# A nanobody against NrdH-redoxin, mutation by mutation

The nanobody covers a patch of NrdH-redoxin, from an Anaerolineales bacterium, where helix ends, strands and loops meet. Hydrophobic side chains lie there among charged residues and exposed backbone. Nothing here rests on a binding experiment: structures and outcomes alike are computed.

Target sequence: MNQEQQLIVYTKSWCGDCHRTKRLLDNYEIPYQEIDAEADPAHGQYIAGLNGGQERVPTLIFPDGSIMVEPSDAALSERLGLTAEDGDWGI

Starting nanobody: QVQLVETGGGLVQPGGSLKLSCAASGSDISLYIMGWYRQAPGKQRELVATMYLNGNTRSEDSVKGRFTISRDNAKNTVYLQMNSLKPEDTAVYYCNARDPLNPSLNYWGQGTQVTVSS

A model of the two together, with the target as the first chain:
């Protein structure tokens, strides 16, 4: 696996959905690169192009090129192969 | 490419124990969701236990309390400790590594036979 081909997550400051999505990724230690969509106008333009001209966050870009825009935790968990019975974990 | 090799299978009496090993090469297993599956003759392959990237584990209800998945990152190896074995546990056991970010990166070992017979 090429480390430069990680999950990319576009976010904005003060974005509640971005915080929720990052918490899911962090809880499972899924590696990702976070890009502040407000740091460069090109970022906002790029993610708007992915969503019919609307700049929506969080926008997730997977290494295979697939994209999820504002996913629910359930949809993201399913995409990542995580189970819906998260409370049954044994360690 | 990740290569997985299972060992530790064999013939055991009911109530006995076995510990399976899955040695990985070609990549670090801490980057993958690791799984143990089994397939009995004439049946579909079924999930037995899972180890997630953060070290959390899950066992299927049919083996919960009897089978435990663990890993040793320094040895790049995943284990399945199987206790209180029953004839119904007879199967070929397979190790699996799955990349959560790229589903096409899904690797299987060759399997190891476990036979529980009186």
């Amino acid at each position: 696996m090429n480390q430069e081909q990680q999950l990319i997550v576009y976010t904005k400051s003060w974005c509640g959905d971005c915080h929720r999505t990052k918490r899911l990724l962090d809880n499972y230690e899924i590696p990702y690169q976070e890009i502040d969509a407000e740091a460069d106008p090109a970022h906002g333009q790029y993610i708007a192009g992915l969503n019919g001209g609307q700049e929506r966050v969080p926008t997730l870009i997977f290494p295979d090129g697939s994209i999820m825009v504002e996913p629910s935790d359930a949809a993201l968990s399913e995409r990542l192969g995580l189970t819906a019975e998260d409370g049954d974990w044994g360690i | 490419q990740v290569q997985l090799v299972e060992t530790g299978g064999g013939l055991v009496q009911p109530g006995g124990s076995l510990k399976l090993s899955c040695a990985a090469s070609g990549s670090d297993i801490s980057l993958y969701i690791m799984g143990w599956y089994r397939q009995a003759p004439g049946k579909q392959r079924e999930l037995v236990a899972t180890m997630y990237l953060n070290g959390n584990t899950r066992s299927e209800d049919s083996v919960k309390g009897r089978f435990t998945i663990s890993r040793d990152n320094a040895k790049n190896t995943v284990y399945l400790q199987m206790n209180s074995l029953k004839p119904e546990d007879t199967a070929v056991y397979y190790c699996n590594a799955r990349d959560p970010l790229n589903p096409s990166l899904n690797y299987w070992g060759q399997g190891t036979q476990v036979t529980v017979s009186s």

Numbering is sequential along each chain and follows no antibody scheme. The starting nanobody, our first lead, meets the target mainly through CDR2 and CDR3. Each variant is built on the current lead and compared with it.

## N54K+R58E+P100L

N54K+R58E in CDR2, with P100L in CDR3, is predicted to diminish binding. In the lead, N54 hydrogen-bonds to the backbone of target N27, R58 grazes target T83 and E85, and P100 rests against target I30 and L80. The variant cannot be placed reliably, so the damage could come from any of these mutations.

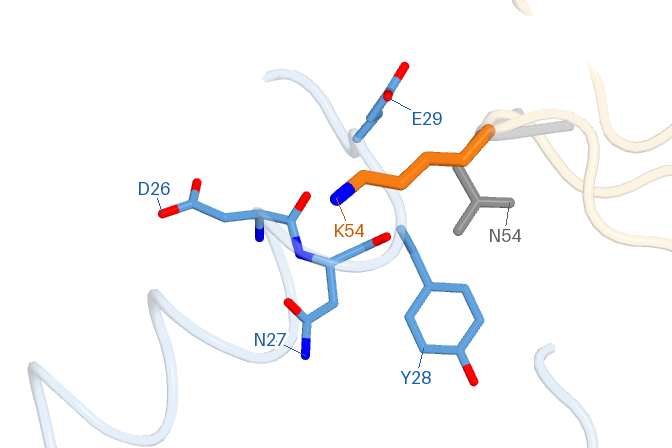
N54K overlaid on the earlier pose, with the old side chain gray, the new one orange, and target D26, N27, Y28 and E29 blue. Here and below, any dashes link polar atoms that lie close in one sampled model; only those that persist from model to model count as bonds in the text.

## Y52D+D99Y

With Y52D+D99Y, the modelled interaction gets weaker. Y52 in CDR2 lies against target L82, whereas D99 in CDR3 has no lasting partner. The new pose is uncertain, but a carboxylate would plausibly suit that leucine less than an aromatic ring does.

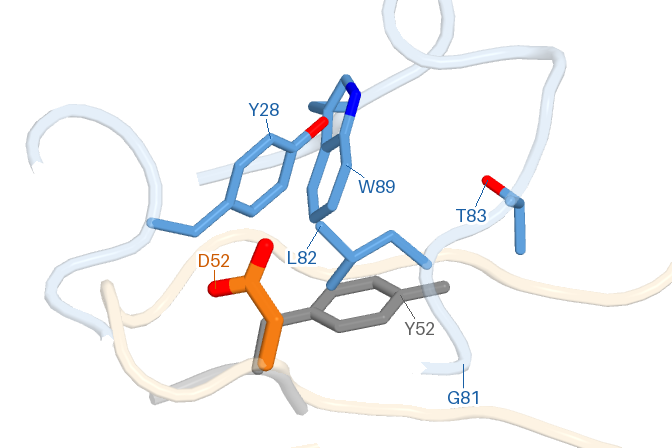
Y52D overlaid on the earlier pose, with target Y28, L82 and W89.

## P100A

P100A alone is disfavored by the calculation. The proline ring sits against target I30 and L80, and with alanine the complex has no dependable arrangement. Proline probably supplies both a nonpolar surface and a restraint on the CDR3 backbone.

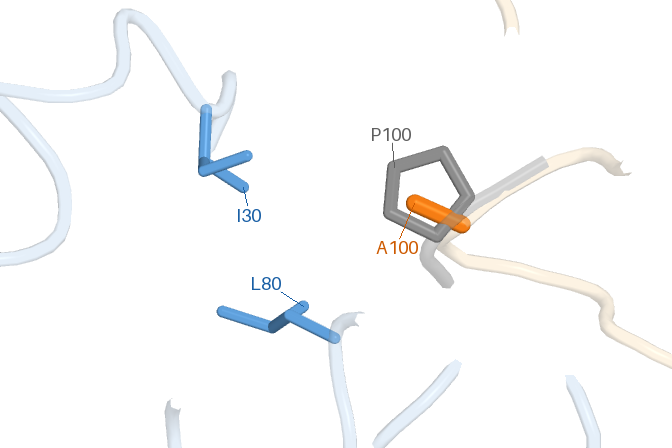
P100A with target I30 and L80.

## Y52M+T57I+D99M

The Y52M+T57I+D99M variant is expected to be a weaker binder. It replaces the ring that meets target L82, a CDR2 threonine that brushes target G90 and I91, and the unengaged D99. Its geometry is unresolved, though simply choosing hydrophobic side chains does not appear to be enough.

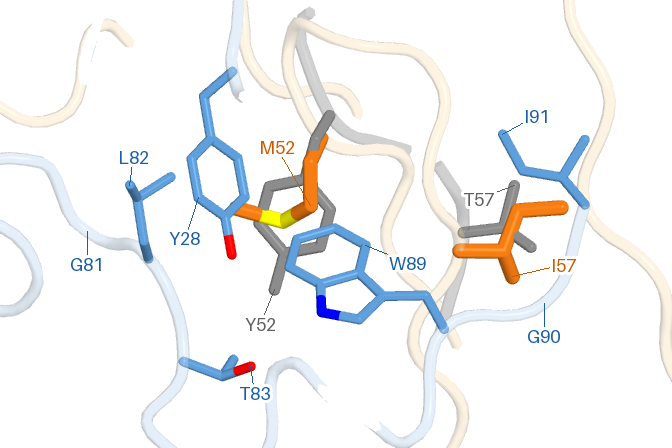
Y52M+T57I overlaid on the earlier pose, with target L82, W89, G90 and I91.

## Y52F+L101A

Y52F+L101A is predicted to bind worse. In the lead, L101 of CDR3 nestles among target L7, F62 and P63. Shortening it seems more costly than removing the hydroxyl from Y52, but the mutations come together and yield no trustworthy pose.

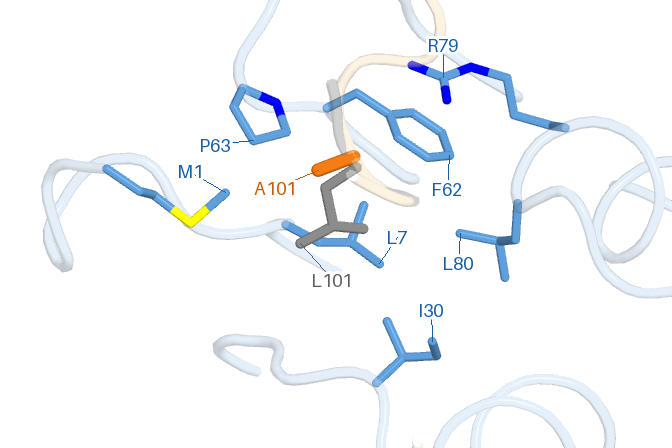
L101A overlaid on the earlier pose, with target L7, I30, F62 and P63.

## L53R+N56K+T57I

The calculation disfavors L53R+N56K+T57I, all in CDR2. Beforehand, L53 touches target I30, N56 touches target I91, and T57 makes only glancing contact. Positive charges may be unwelcome beside those isoleucines, although the model cannot say where the new side chains settle.

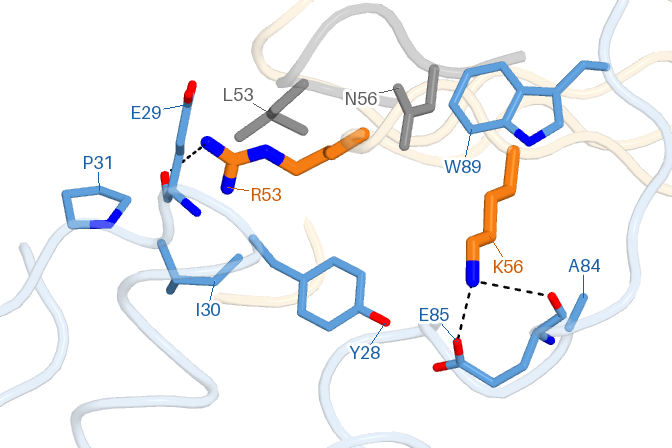
L53R+N56K with target Y28, E29, I30 and W89.

## P103R

P103R is predicted to boost binding, and this variant becomes the current lead. The CDR3 proline lies against target R79, and its replacement brings another positive charge close to that arginine. This contact does not explain the gain. The pose also shifts, and the backbones of P100 and L101 now hydrogen-bond to target R79, so the benefit may lie in how the loop sits.

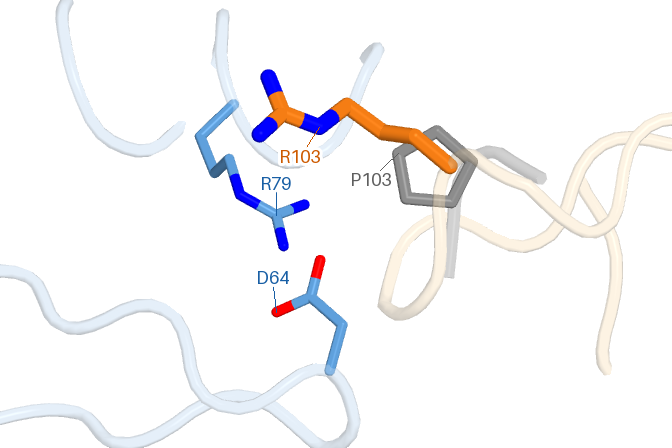
P103R with target D64 and R79.

## Y52F+L101Q+R103F

The modelled interaction gets much weaker with Y52F+L101Q+R103F. In the current lead, Y52 meets target Y28 and L82, while L101 is surrounded by target L7, I30, F62 and P63. No clear pose emerges. A polar amide in that hydrophobic cluster is a likely liability, though the other mutations may contribute.

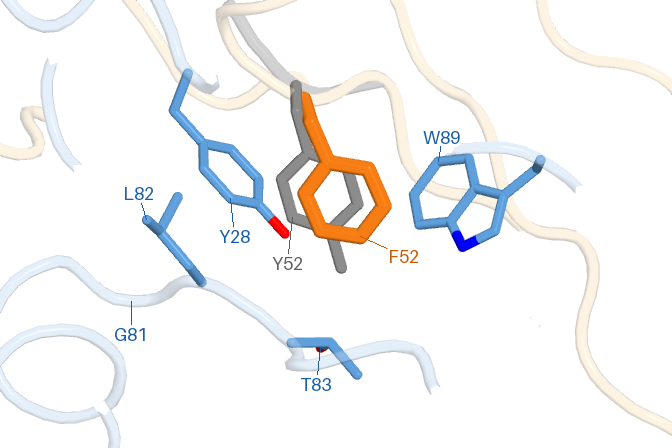
Y52F overlaid on the earlier pose, with target Y28, L82 and W89.

## N56T+P100S+R103I

N56T+P100S+R103I is predicted to bind far worse. N56 has no stable contact in the lead, but P100 offers its ring to target I30 and L80, and R103 lies near target R79. The variant's placement is unreliable; a cost for losing proline would agree with P100A.

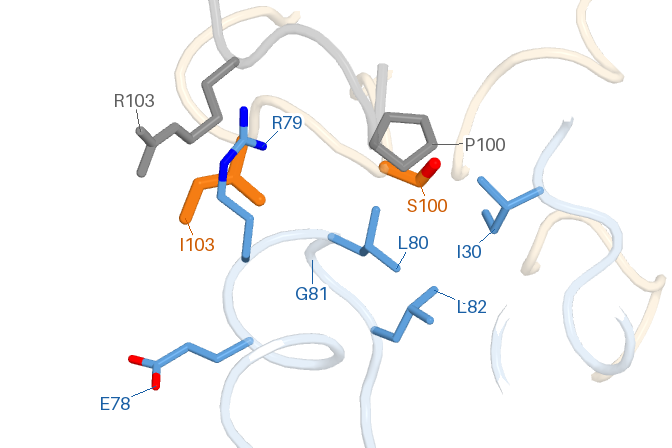
P100S+R103I overlaid on the earlier pose, with target I30, R79 and L80.

## L53R+N56R

L53R+N56R is expected to give a weaker binder. Arginines replace the free N56 and the leucine beside target I30, leaving no well-defined complex. As in the earlier L53R variant, trading a nonpolar contact for a charge is a possible cause.

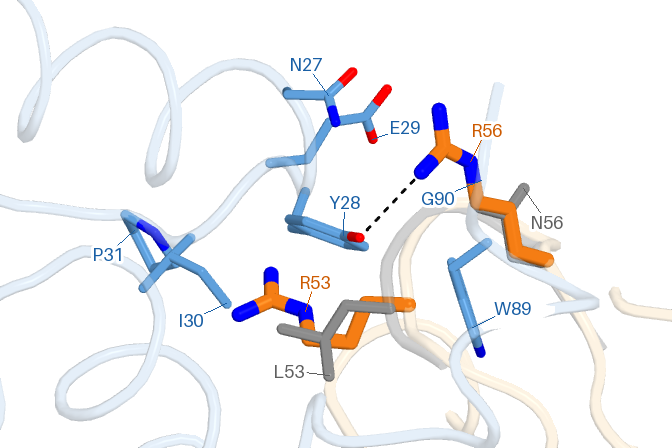
L53R+N56R with target Y28, E29, I30 and W89.

## L53V+R103K

The calculation strongly disfavors L53V+R103K. Valine keeps the hydrophobic character next to target I30, and lysine keeps the charge that lies near target R79, yet the model finds no convincing pose. Side-chain length and shape may matter at one or both positions.

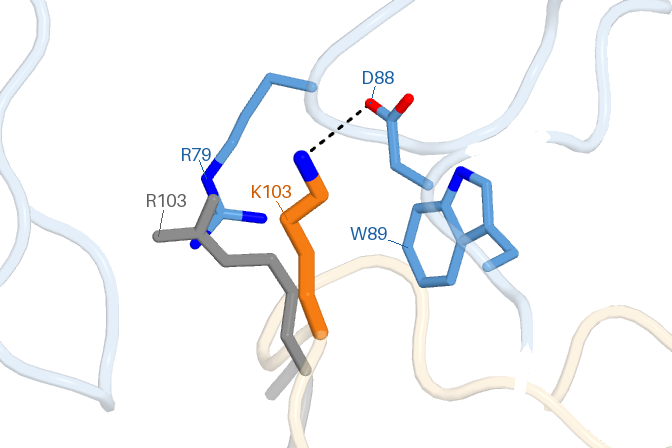
R103K with target R79, D88 and W89.

## Y52T+L101F

Y52T+L101F is predicted to diminish binding sharply. Threonine may be too short to reach target Y28 and L82, and phenylalanine too bulky for leucine's place among target L7, I30, F62 and P63. Without a secure pose, both ideas remain inferences.

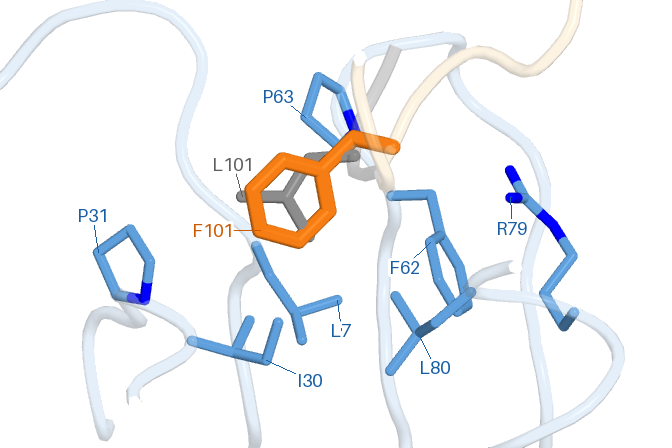
L101F with target L7, I30, F62 and P63.

## L31R+G55R+T57I

With L31R+G55R+T57I the modelled interaction gets stronger, and all three mutations are carried forward. In CDR1, where L31 has no regular partner, R31 forms a salt bridge with target E4. CDR2 positions 55 and 57 make no persistent contact before or after.

Elsewhere, R58 and R98 gain hydrogen bonds to the backbone of target T83 and G81, respectively, while I33 leaves target G81 and L53 leaves target I30. The salt bridge is an attractive explanation, but no variant isolates it.

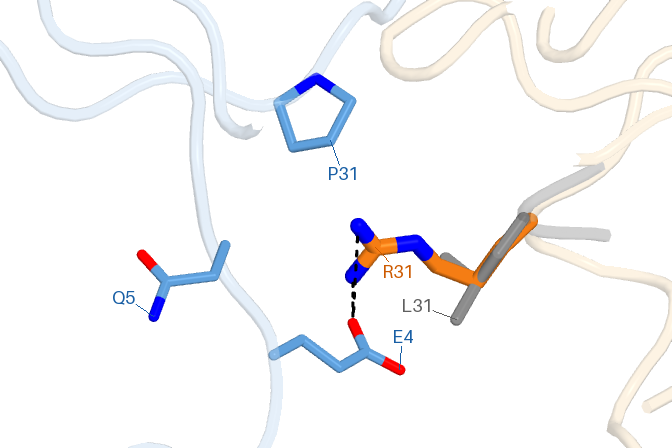
L31R with target E4, Q5 and P31.

## T50S+R103L

T50S+R103L is favored by the calculation and becomes the current lead. In CDR2, serine gives up a marginal contact with target D86. R103, which by now touches target R79 and W89 and hydrogen-bonds to the backbone of target E78, yields to a leucine that still lies against R79 and bonds through its own backbone to target D64.

The pose shifts, bringing I33 onto target G81 and L82, and Y52 onto target I30. R31 loses its salt bridge, and N54 lets go of target N27 and Y28. Better nonpolar packing may outweigh those losses, though neither mutation can take sole credit.

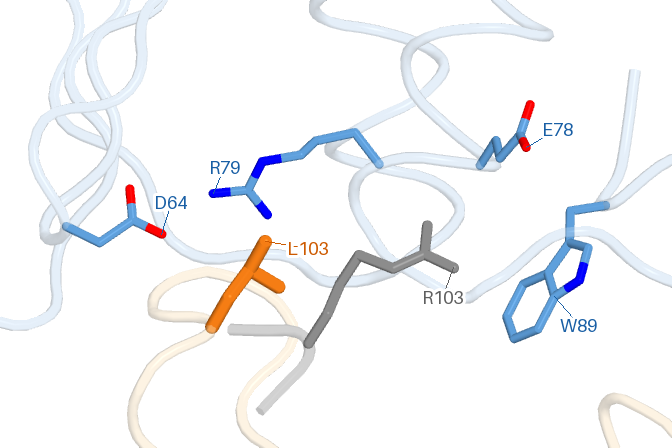
R103L with target D64, E78, R79 and W89.

## I33N+R55Q+L101N

The I33N+R55Q+L101N variant is expected to be a much weaker binder. Amides replace I33, the CDR1 contact with target G81 and L82, and L101 in the hydrophobic cluster. R55, now against target W89 and bonded to the backbone of target N27, goes too. The resulting pose is doubtful, but lost hydrophobic contact is a reasonable explanation.

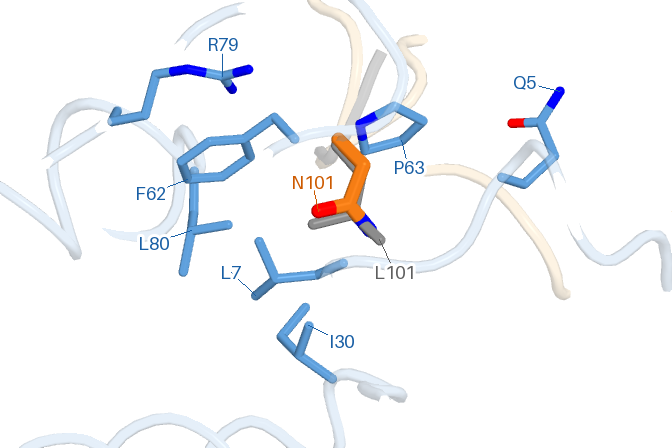
L101N overlaid on the earlier pose, with target L7, I30, F62 and P63.

## Y52H+L103F

Y52H+L103F is predicted to bind far worse. Tyrosine reaches target I30, L82 and W89, whereas histidine meets target Y28 and L82. F103 only skims target R79 and lacks leucine's backbone bond to target D64. As the nanobody moves, P100 and L101 also lose their backbone bonds to target R79, suggesting a poorly seated CDR3.

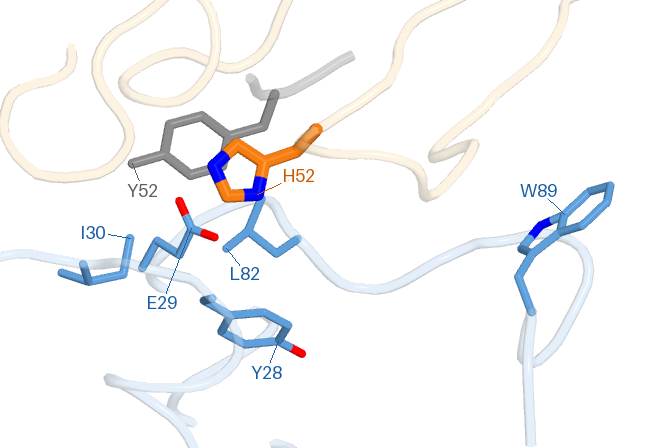
Y52H with target Y28, I30, L82 and W89.

## I33F+I57V

I33F+I57V makes the modelled interaction much weaker. In a shifted pose, F33 touches target I30 instead of G81 and L82, and the shorter V57 loses isoleucine's hold on target L82 and W89. Framework K64 also loses its salt bridge to target E85. New hydrogen bonds from R98 to the target backbone apparently do not compensate.

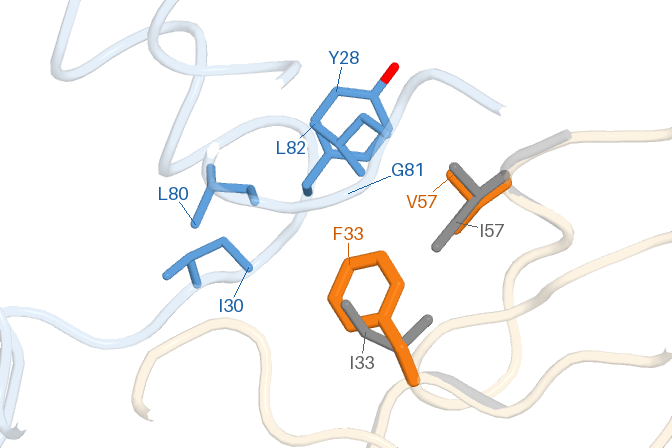
I33F+I57V with the old binder overlaid on the new pose, beside target I30, G81 and L82.

## P100F

P100F is strongly disfavored by the calculation. Phenylalanine keeps the contacts with target I30 and L80 and the backbone bond to target R79, so these do not explain the drop. Although Y52 gains a bond to the backbone of target E29, L101 loses target I30 and K64 loses its bridge to target E85. The larger ring or freer backbone may disturb the surrounding fit.

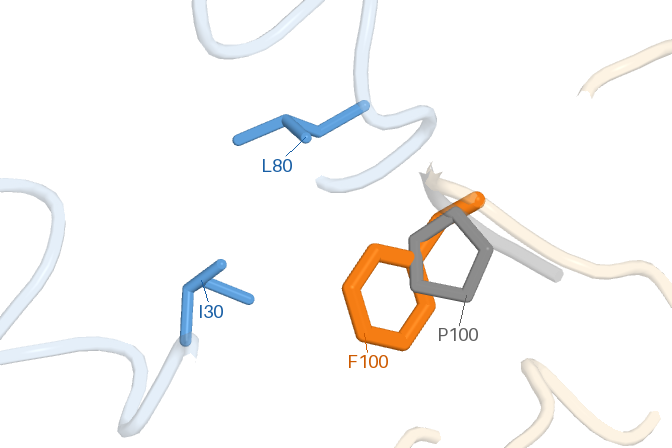
P100F with target I30 and L80.

## L31R+T50S+G55R+T57I+P103L together

The best design carries L31R+T50S+G55R+T57I+P103L. It is predicted to bind far better than the starting nanobody, with moderate confidence in the modelled interface.

Final sequence: QVQLVETGGGLVQPGGSLKLSCAASGSDISRYIMGWYRQAPGKQRELVASMYLNRNIRSEDSVKGRFTISRDNAKNTVYLQMNSLKPEDTAVYYCNARDPLNLSLNYWGQGTQVTVSS

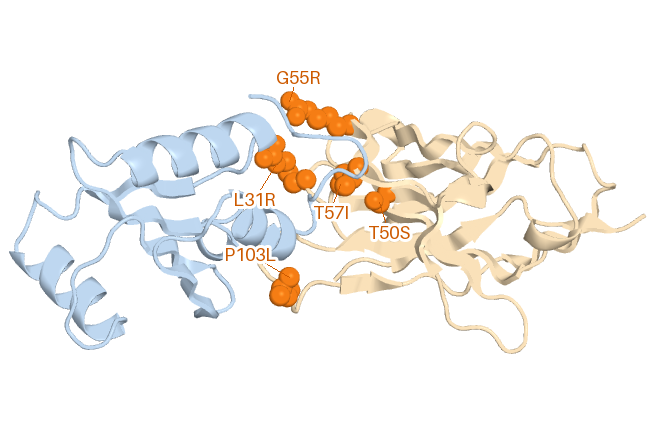
The whole final complex, with the target pale blue, the binder pale orange and side chains that differ from the start as orange spheres.

## What this target wants

The predictions favor a closely fitted hydrophobic center supported by backbone hydrogen bonds. In CDR3, that means proline at 100 against target I30 and L80, leucine at 101 among target L7, I30, F62 and P63, and leucine at 103 along target R79, with the loop's backbone bonding to target R79 and D64. Proline has the clearest support, since both a smaller and a larger replacement are disfavored on their own. Position 103 follows no simple charge rule, as arginine also improves on proline there.

Around target L82, the predictions favor isoleucines at 33 and 57 and tyrosine at 52, although these preferences come from combined mutations. Polar side chains line the rim: R31 and R55 bond to the backbone of target E29 and N27, respectively, and K64 pairs with target E85 and D86.

The calculations argue against replacing P100, Y52 or L101, or putting arginine or valine at 53, since every variant that does so is disfavored. Extra aromatic bulk at 33, 100, 101 or 103 likewise accompanies weaker predicted binding, so this surface appears to reward nonpolar side chains of matching shape more than larger ones.